The target is the beta subunit of a C-deglycosylation enzyme from Bacillota, or possibly one domain of it. Its binding site is mostly loop, rich in tyrosines and open to ring packing and backbone hydrogen bonds.

Target sequence: MNDKYIIVENSMENTIQEDGVQVFQFRIRIPYYEGVPFSQIDFIRAFVDGREIAPEDLRVVAKTGEVFRMEELSTCLNFFWEYGEGLQIRVMRGGLPRGKHRLDVEAAIRVIYAPKGFGTRAYREFEIV

The starting antibody Fv, numbered sequentially along each chain: VH: QVQLQQSGPGLVKPSGTLSLTCAVSGASSKFPIIWSWVRQSPGRGLEWIGGIDNSGKIKYSPSLKSRVTMSVDQPKNQFSLHLTSVTAADTAVYYCARQEGFDAYWGQGTLVTVSS VL: DIQLTQSPSSLSVSVGDRVTITCRASQAIGLKLAWYQQKPGKAPKLLLYAADLLQSGVPSRFSGSGSGTDFTLTISSLQPEDFATYYCQHVGLEWFFGGGTKVEIK

Predicted starting complex, target first:
């Protein structure tokens, strides 16, 4: 299954943080008809070229610039993943080398009456230039 | 592939109850899931009647909510519409619709005529 | 409740014309807007979701734009199969439709 609308087109890129550290980042859309607070994110899993990025190397970046580790999301009641807008995900393992890559994502949210792991998966091939 | 098949009578007497059923086949695991009914009178636009989401939350159009009931039979993968106390103004083509993720699927439509 | 106002209510156009249809929401709805096409005797067909994302199988001559309250559907070069009625729709549990825009042959 590939819900390719989940991964925002052309969002996969290397970037340099203000502290000079290079990271890989991408954006994902919510698999729901409305936004949820970050505290309702069940999990986000990312795979680069078939290898899972450890959850401790993932960051969620709010629109206002706050950076959260995955384990911090459960208390984030005032930050929202909005419908149709891309949630910024940062991979804290340095940038990817130039060339072709594949990103796979699994994203799940907690909503009332839905089973645990309610969400979807997607992939996109992309190039780092 | 998701398909929606509508059934129910096409002729209803005034003051009676309009009852329609929508059977879903080929459903996927994409979320969110919304079951919806929409109608269209001759020469008019689309009018939403109501919807149920995958959490069981129900909303009805304010103009119809005193007369409308919708339900989902999850084991049968069916959802139903009941509209009571009908008049000629309820004559329309009735559509069921199902949203899965960002995909939308529609039934074939059922013309329901309210006439003596 | 959210009201969607479409304009124009109808267009008389020729094959090859650029067509622009607008939809205004009574309050900000972010990107929660879809566009539908409906031909006579047929159920509505989803064209775009999240304001500007093309549904699978929809030709690239269709495009969408906007966020918040003001949204636009554009057909860059009208084809014979594009004569239809177009509706905007608020996405959510509650579905609010615009009044429709009939695109017909000049």
């Amino acid at each position: 299954m590939n819900d390719k609308y989940i991964i925002v087109e052309n969002s996969m890129e290397n970037t340099i943080q203000e502290d000079g550290v290079q990271v890989f980042q991408f954006r994902i859309r919510i698999p729901y008809y409305e936004g949820v607070p970050f505290s309702q994110i069940d999990f986000i899993r990312a795979f680069v070229d078939g290898r899972e990025i450890a959850p401790e190397d993932l960051r969620v970046v709010a629109k206002t610039g706050e950076v959260f580790r995955m384990e911090e999301l459960s208390t984030c009641l005032n930050f929202f993943w909005e419908y149709g807008e891309g949630l910024q995900i940062r991979v804290m393992r340095g940038g990817l080398p130039r060339g072709k890559h594949r990103l796979d994502v699994e994203a799940a949210i907690r909503v009332i009456y839905a089973p645990k792991g309610f969400g979807t998966r997607a992939y996109r091939e992309f190039e780092i230039v | 592939q998701v398909q929606l098949q509508q059934s129910g009578p096409g002729l209803v007497k005034p003051s009676g109850t309009l009852s329609l059923t929508c059977a879903v086949s080929g459903a996927s695991s994409k979320f969110p899931i919304i079951w919806s009914w929409v109608r269209q009178s001759p020469g008019r636009g689309l009018e939403w009647i109501g919807g149920i989401d995958n959490s069981g939350k129900i909303k009805y159009s304010p103009s119809l909510k005193s007369r409308v009931t919708m339900s989902v039979d999850q084991p049968k993968n069916q959802f139903s519409l009941h509209l009571t106390s009908v008049t000629a103004a309820d004559t329309a083509v009735y559509y069921c619709a199902r949203q899965e993720g960002f995909d939308a699927y529609w039934g074939q439509g059922t013309l329901v005529t309210v006439s003596s | 409740d959210i009201q969607l106002t479409q304009s124009p209510s109808s267009l008389s156009v020729s094959v090859g014309d650029r067509v622009t249809i607008t939809c205004r929401a009574s309050q900000a709805i972010g990107l929660k807007l879809a566009w539908y096409q409906q031909k006579p005797g047929k159920a509505p067909k989803l064209l775009l979701y999240a304001a500007d994302l093309l549904q699978s199988g929809v030709p690239s001559r269709f495009s969408g734009s906007g966020s918040g309250t003001d949204f636009t559907l554009t057909i860059s070069s009208l084809q014979p199969e594009d004569f239809a009625t177009y509706y905007c729709q608020h996405v959510g549990l509650e579905w609010f439709f615009g009044g429709g825009t009939k695109v017909e042959i000049k």

All structures here are models, and every outcome is a prediction drawn from the modelled interface rather than a measurement. At the start, the heavy-chain loops meet the target's N-terminus, Tyr32, Tyr33 and the stretch from Ile112 to Phe118, while light-chain residues gather around target Tyr83. Each round is compared with the working design, the best so far.

We begin with heavy-chain p.Phe102Tyr in CDR-H3, where the phenylalanine rests against target Tyr5 and Tyr83. The change is predicted to improve binding and enters the working design. Tyrosine keeps that packing, adds target Arg29 and Gly84, and hydrogen-bonds to the backbone of target Ile30 and Gly84. The hydroxyl probably anchors a ring that already fits.

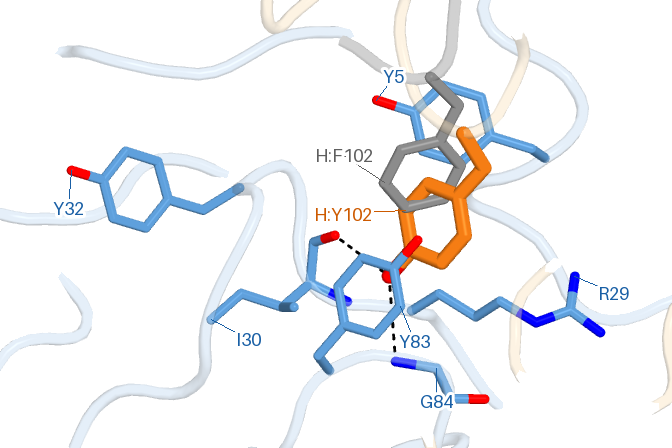
Heavy-chain p.Phe102Tyr among target Tyr5, Arg29, Ile30, Tyr83 and Gly84, with the old side chain gray, the new one orange and target residues blue. These views use one predicted model apiece and draw its polar contacts as dashes; the text counts only contacts that most of the models share.

Light-chain p.Leu31Glu replaces a CDR-L1 leucine lying on target Gly84 and Glu85. Predicted affinity is lower, so leucine stays. The glutamate only grazes this loop, plausibly because it gives up hydrophobic packing and brings a negative charge toward Glu85.

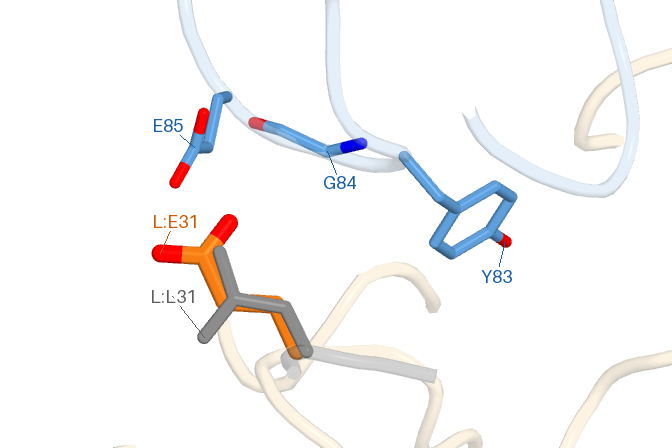
Light-chain p.Leu31Glu beside target Tyr83, Gly84 and Glu85.

The next round combines heavy-chain p.Lys30Tyr and p.Tyr102Phe with light-chain p.Val91Ile. Lys30 contacts target Asp3, Tyr102 holds its backbone hydrogen bonds, and Val91 leans on target Tyr83. The modelled interaction gets weaker, and the set is dropped. Tyr30 just brushes target Phe118, Ile91 keeps Tyr83, and Phe102 sits against target Asn2, Tyr5 and Ile6 without the hydrogen bonds. Given the first round, the missing hydroxyl is a likely contributor.

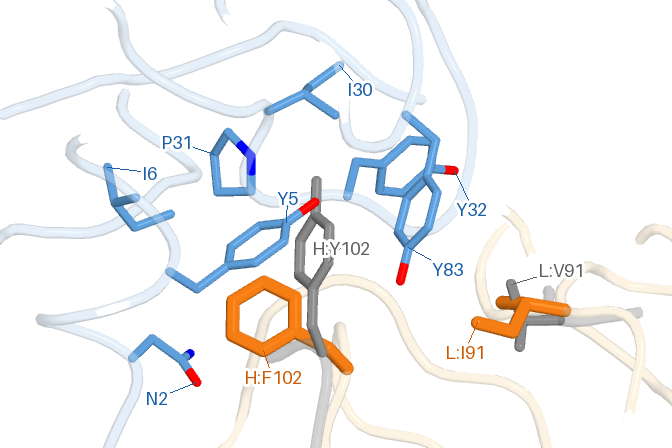
Heavy-chain p.Tyr102Phe and light-chain p.Val91Ile with target Asn2, Tyr5, Ile6, Ile30 and Tyr83.

Light-chain p.Leu31Phe puts a ring where leucine covers target Gly84 and Glu85. This is expected to reduce affinity sharply and is discarded. Phenylalanine touches the same residues, so the contacts do not explain the loss; its rigid shape may simply fit less well.

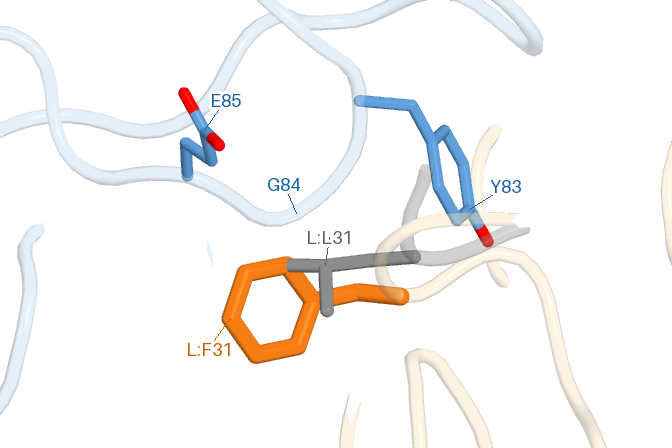
Light-chain p.Leu31Phe against target Tyr83, Gly84 and Glu85.

Heavy-chain p.Phe31Asn comes with light-chain p.Leu31Val and p.Leu93Met. Phe31, in CDR-H1, lies against target Pro31, Phe118, Gly119 and Thr120, and its backbone hydrogen-bonds to target Asp3 and Tyr5. Leu31 covers target Gly84 and Glu85, and Leu93 meets target Tyr33. The combination underperforms in silico and is set aside. Asn31 makes only glancing contact, Val31 shifts toward target Tyr83, and Met93 keeps Tyr33. Lost aromatic packing is a reasonable suspect, though it is not isolated.

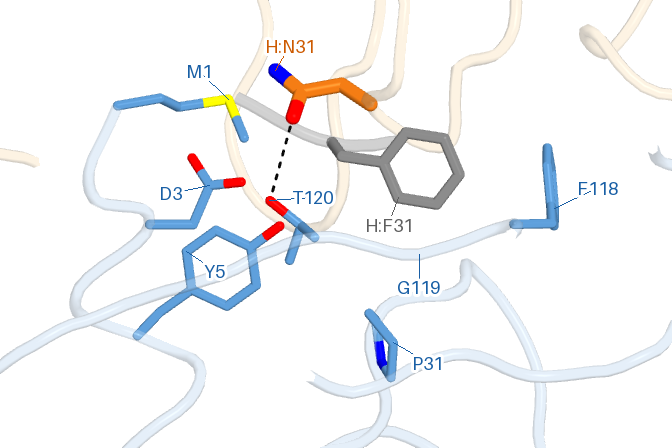
Heavy-chain p.Phe31Asn near target Asp3, Tyr5, Pro31, Phe118, Gly119 and Thr120.

In CDR-L3, light-chain p.Gly92Met adds a side chain to a glycine that scarcely reaches target Tyr33. Predicted affinity is much lower, and glycine is retained. Methionine makes no better contact, the antibody shifts on the target, and light-chain Leu93 loses Tyr33. The loop may depend on glycine's small size or backbone freedom.

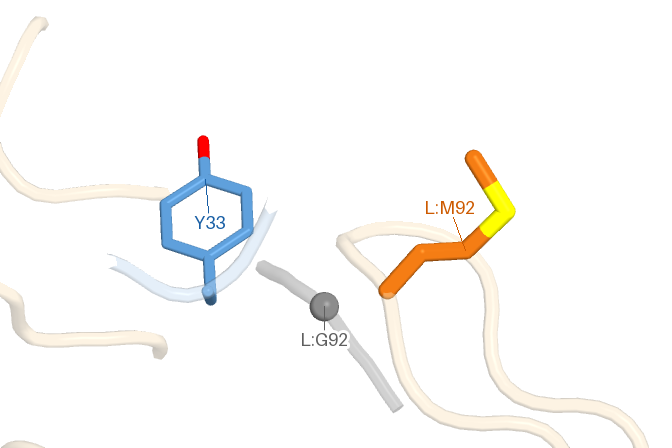
Light-chain p.Gly92Met near target Tyr33.

Heavy-chain p.Ser29Leu alters a CDR-H1 serine with no persistent target contact. It is predicted to impair binding severely and is not kept. The model cannot place this variant reliably, so there are no contacts to interpret.

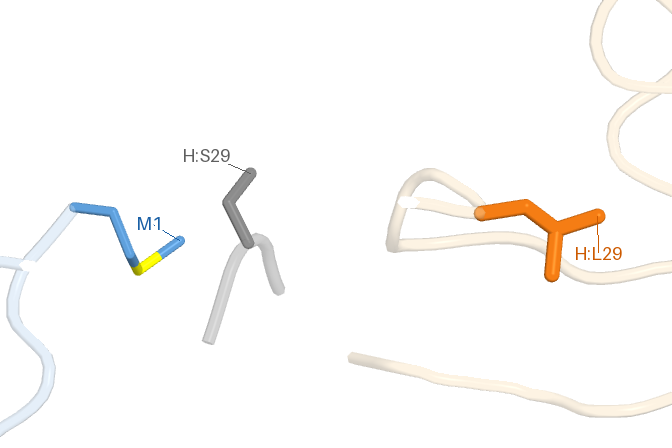
Heavy-chain p.Ser29Leu, overlaid on the earlier design's pose, with target Met1.

Heavy-chain p.Ser29Trp replaces the same non-contacting serine. The modelled interaction weakens, and serine remains. Tryptophan finds no lasting partner either, although heavy-chain Pro32 gains target Phe118. Both hydrophobic replacements may disturb the loop, but size alone cannot explain it, since the larger costs less.

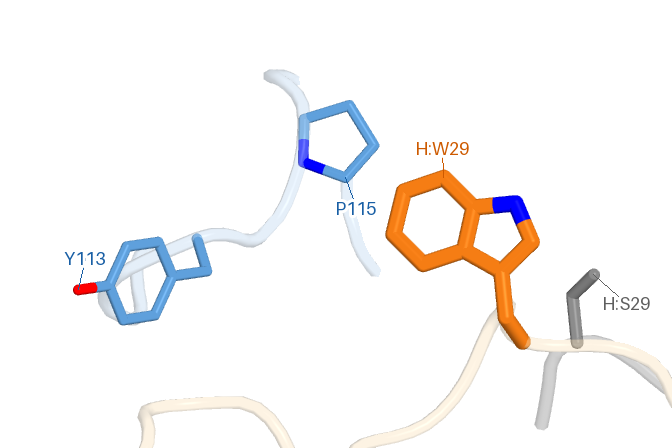
Heavy-chain p.Ser29Trp with target Tyr113 and Pro115, the old binder overlaid on the new pose.

Heavy-chain p.Phe31Tyr adds a hydroxyl to the ring lying on target Pro31 and Phe118 to Thr120. Predicted affinity is essentially unchanged, and the working design keeps phenylalanine. Tyrosine retains Phe118 and Gly119 but loses the other packing and the backbone hydrogen bonds. Elsewhere, heavy-chain Asp103 reaches target Tyr5, and light-chain Ser56 hydrogen-bonds to target Lys4 and Tyr5. Gains and losses appear to cancel.

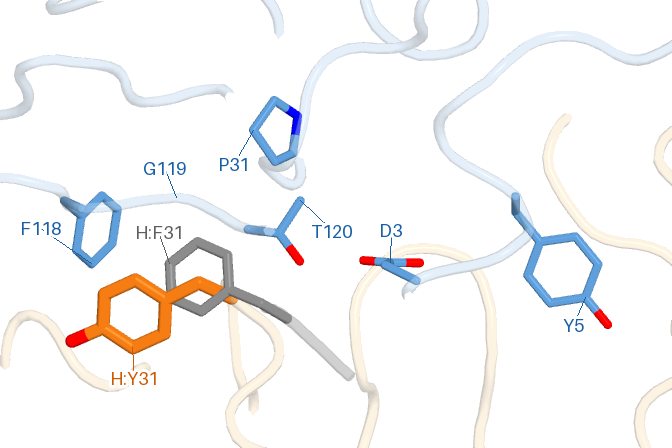
Heavy-chain p.Phe31Tyr among target Asp3, Tyr5, Pro31, Phe118, Gly119 and Thr120.

Heavy-chain p.Phe31Leu, p.Ile34Pro and p.Asp53Leu arrive together. Phe31 has the contacts around target Phe118, while Ile34 and Asp53 both press on target Tyr33, the aspartate also hydrogen-bonding to it. The modelled interaction gets far weaker, and all are discarded. The antibody repositions: Pro34 still meets Tyr33, but Leu31 only skims target Tyr113 and Ala114, and Leu53 has no stable partner. New hydrogen bonds from heavy-chain Asn54 to target Tyr32 and Tyr33 apparently cannot compensate. No single change can be blamed.

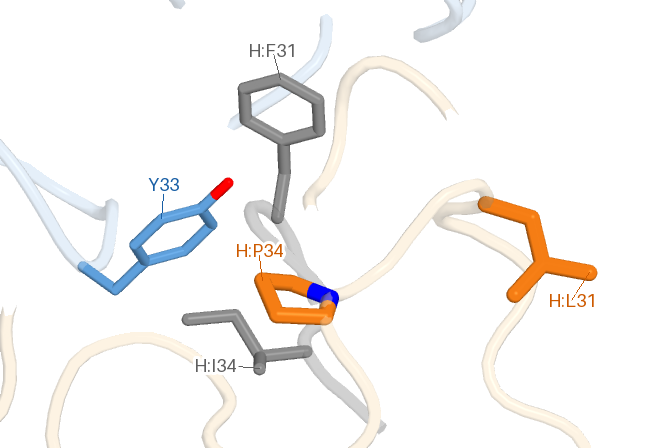
Heavy-chain p.Phe31Leu and p.Ile34Pro with target Tyr33, the old binder overlaid on the new pose.

Heavy-chain p.Ser55Arg is paired with light-chain p.Leu31Trp. The CDR-H2 serine sits against target Ala114 and Phe118, and the leucine against target Gly84 and Glu85. The pair is expected to reduce affinity greatly and goes no further. No dependable binding geometry emerges. Either large side chain could crowd its site, and the tryptophan echoes the earlier phenylalanine at that position.

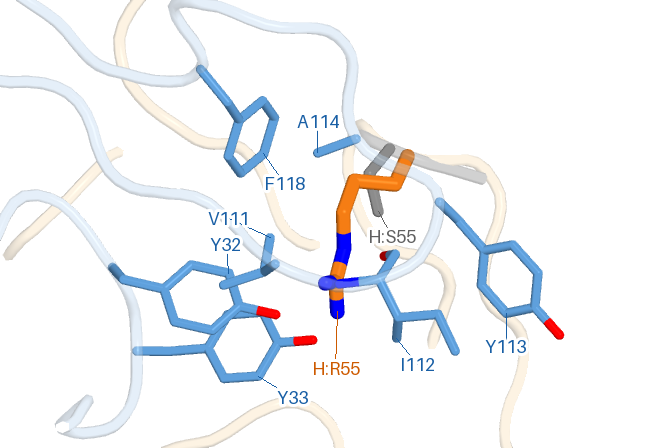
Heavy-chain p.Ser55Arg, overlaid on the earlier design's pose, near target Tyr33, Tyr113, Ala114 and Phe118.

Next come heavy-chain p.Pro32Trp and p.Gly101Asn. The proline contacts target Pro31 and Tyr32, while the CDR-H3 glycine hardly reaches target Tyr5. This pair outperforms in silico and joins the working design. Trp32 spreads across target Tyr32, Val111, Ala114 and Phe118. Asn101 lies against target Pro31 and hydrogen-bonds to target Asp3 and, through its own backbone, to target Tyr83. Heavy-chain Phe31 trades target Phe118 and Gly119 for Met1 and Asp3, and heavy-chain Lys30 comes near the like-charged target Arg121. Hydrophobic burial and polar anchoring may both help, but their shares cannot be separated.

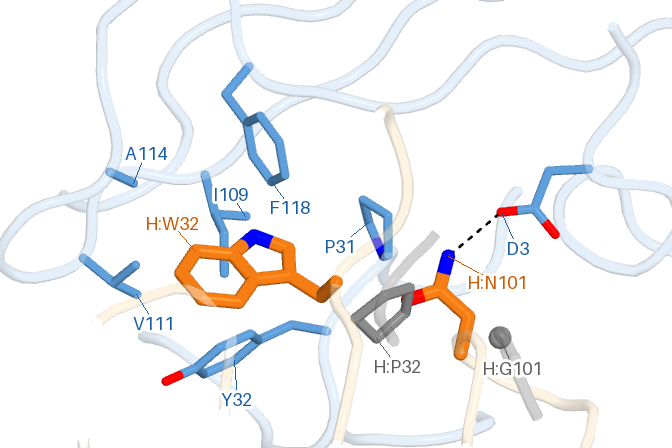
Heavy-chain p.Pro32Trp and p.Gly101Asn among target Asp3, Pro31, Tyr32, Val111, Ala114 and Phe118.

Heavy-chain p.Phe31Asp and p.Tyr102Leu replace the ring now on target Met1 and Asp3 and the ring anchored to target Ile30 and Gly84. Predicted affinity is far lower, so both aromatics stay. Asp31 hydrogen-bonds to target Thr120, but Leu102 keeps only target Tyr5 and Tyr83. Heavy-chain Asn101 also loses target Pro31 and its bond to Tyr83, suggesting that the CDR-H3 contacts support one another.

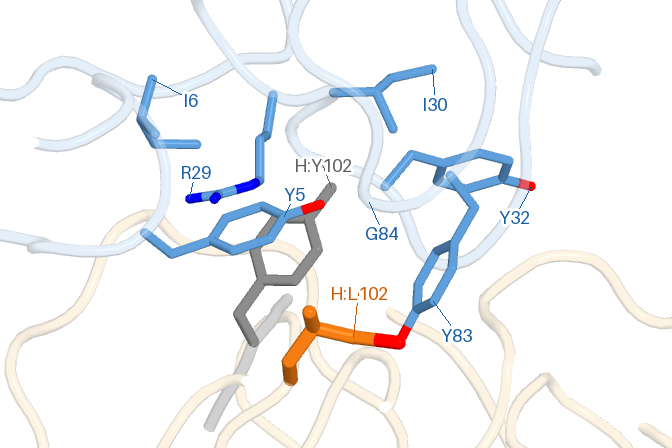
Heavy-chain p.Tyr102Leu among target Tyr5, Ile6, Arg29, Ile30, Tyr83 and Gly84.

Heavy-chain p.Asn101Arg lengthens the residue that contacts target Asp3, Pro31 and Tyr83. It is predicted to impair binding substantially, and asparagine is kept. Arginine preserves those partners, forms a salt bridge with Asp3 and adds target Tyr32, yet neighbouring heavy-chain Tyr102 loses target Ile6 and its packing against Ile30. The extra bulk may unsettle the tyrosine, costing more than the charge pair returns.

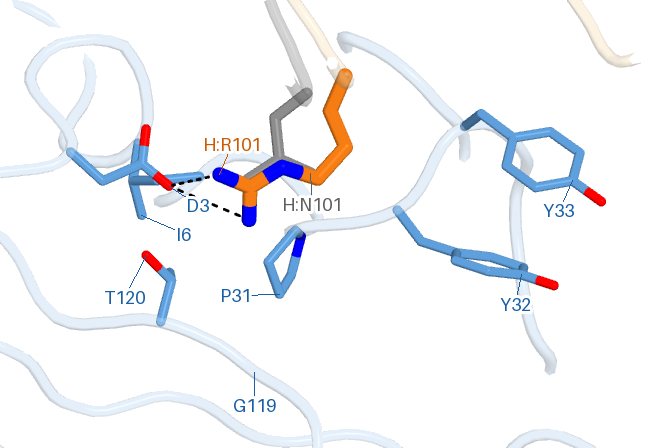
Heavy-chain p.Asn101Arg near target Asp3, Ile6, Pro31 and Tyr32.

Heavy-chain p.Ser28Tyr and p.Ile34Val accompany the light-chain framework change p.Tyr49Met. The old residues touch target Met1, Tyr33 and Tyr83, respectively. The set is expected to enhance affinity and is carried forward. Each new residue keeps the same partner, and heavy-chain Lys30 is no longer close to target Arg121. Better fit or relief of that repulsion could contribute, but the contacts single out no one change.

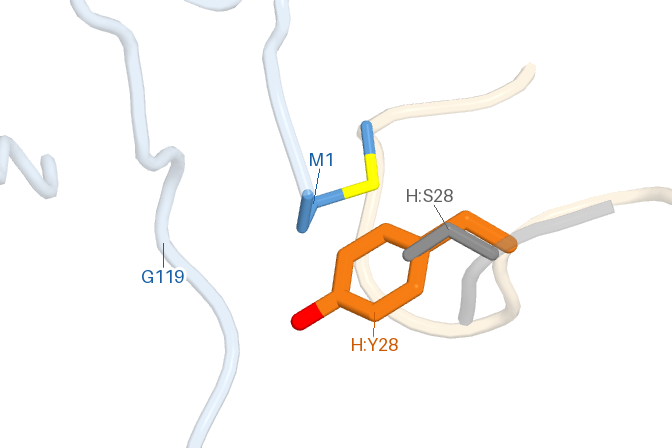
Heavy-chain p.Ser28Tyr beside target Met1 and Gly119.

Heavy-chain p.Val34Thr is combined with light-chain p.Lys32Thr and p.Gly92Ser. Val34 rests on target Tyr33, Lys32 lies along target Tyr83, and Gly92 grazes Tyr33. The variant badly underperforms in silico and is dropped. Thr32 and Ser92 keep their predecessors' contacts, but Thr34 loses Tyr33, as does the packing of heavy-chain Asp53. Heavy-chain Asn101 also loses its bond to Tyr83. A hydroxyl may suit position 34 poorly, although this is also another replacement of Gly92.

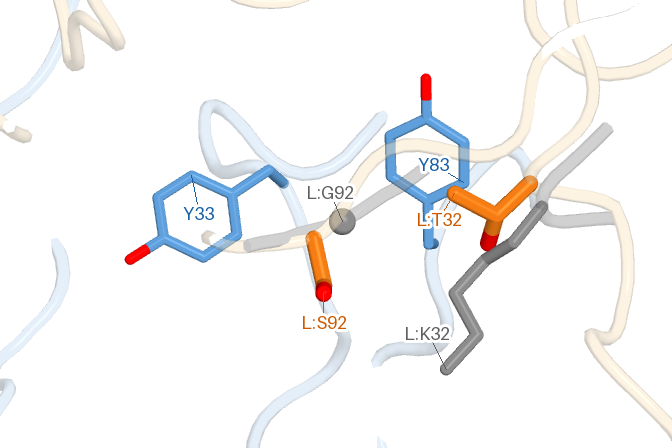
Light-chain p.Lys32Thr and p.Gly92Ser with target Tyr33 and Tyr83.

The best design overall carries heavy-chain p.Ser28Tyr, p.Pro32Trp, p.Ile34Val, p.Gly101Asn and p.Phe102Tyr, plus light-chain p.Tyr49Met. Its predicted affinity is much higher than that of the starting antibody, and its interface is modelled with confidence.

Final sequence: VH: QVQLQQSGPGLVKPSGTLSLTCAVSGAYSKFWIVWSWVRQSPGRGLEWIGGIDNSGKIKYSPSLKSRVTMSVDQPKNQFSLHLTSVTAADTAVYYCARQENYDAYWGQGTLVTVSS VL: DIQLTQSPSSLSVSVGDRVTITCRASQAIGLKLAWYQQKPGKAPKLLLMAADLLQSGVPSRFSGSGSGTDFTLTISSLQPEDFATYYCQHVGLEWFFGGGTKVEIK

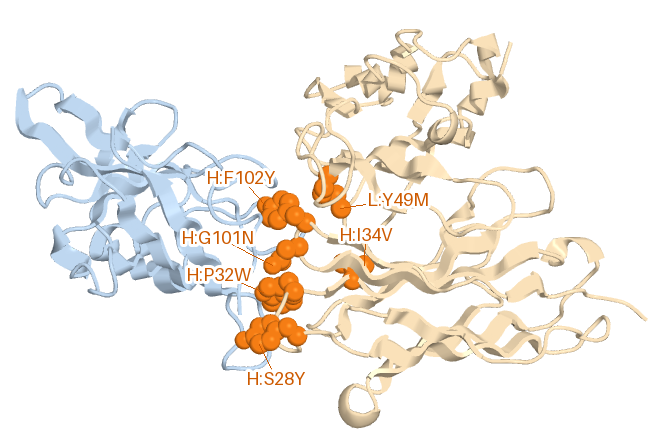
The whole final complex, with the target pale blue, the binder pale orange and side chains that differ from the start as orange spheres.

For this target, the predictions most clearly favor tyrosine at heavy-chain 102, packing against target Tyr5 and Tyr83 while bonding to the backbone of Ile30 and Gly84. Beside it, they favor a compact polar asparagine at heavy-chain 101 for target Asp3, together with tryptophan at heavy-chain 32 over target Tyr32, Val111 and Ala114. Heavy-chain 31 appears to want an aromatic ring. Target Tyr33 seems best served by a small hydrophobic residue at heavy-chain 34 and the hydrogen-bonding heavy-chain Asp53, while light-chain Lys32, Met49 and Val91 surround target Tyr83.

The predictions also favor keeping light-chain Leu31, light-chain Gly92 and heavy-chain Ser29, though the last two hardly contact the target. They argue against an acidic or aromatic side chain at light-chain 31, bulky hydrophobic residues at heavy-chain 29 or light-chain 92, and arginine at heavy-chain 101, even with the salt bridge it offers.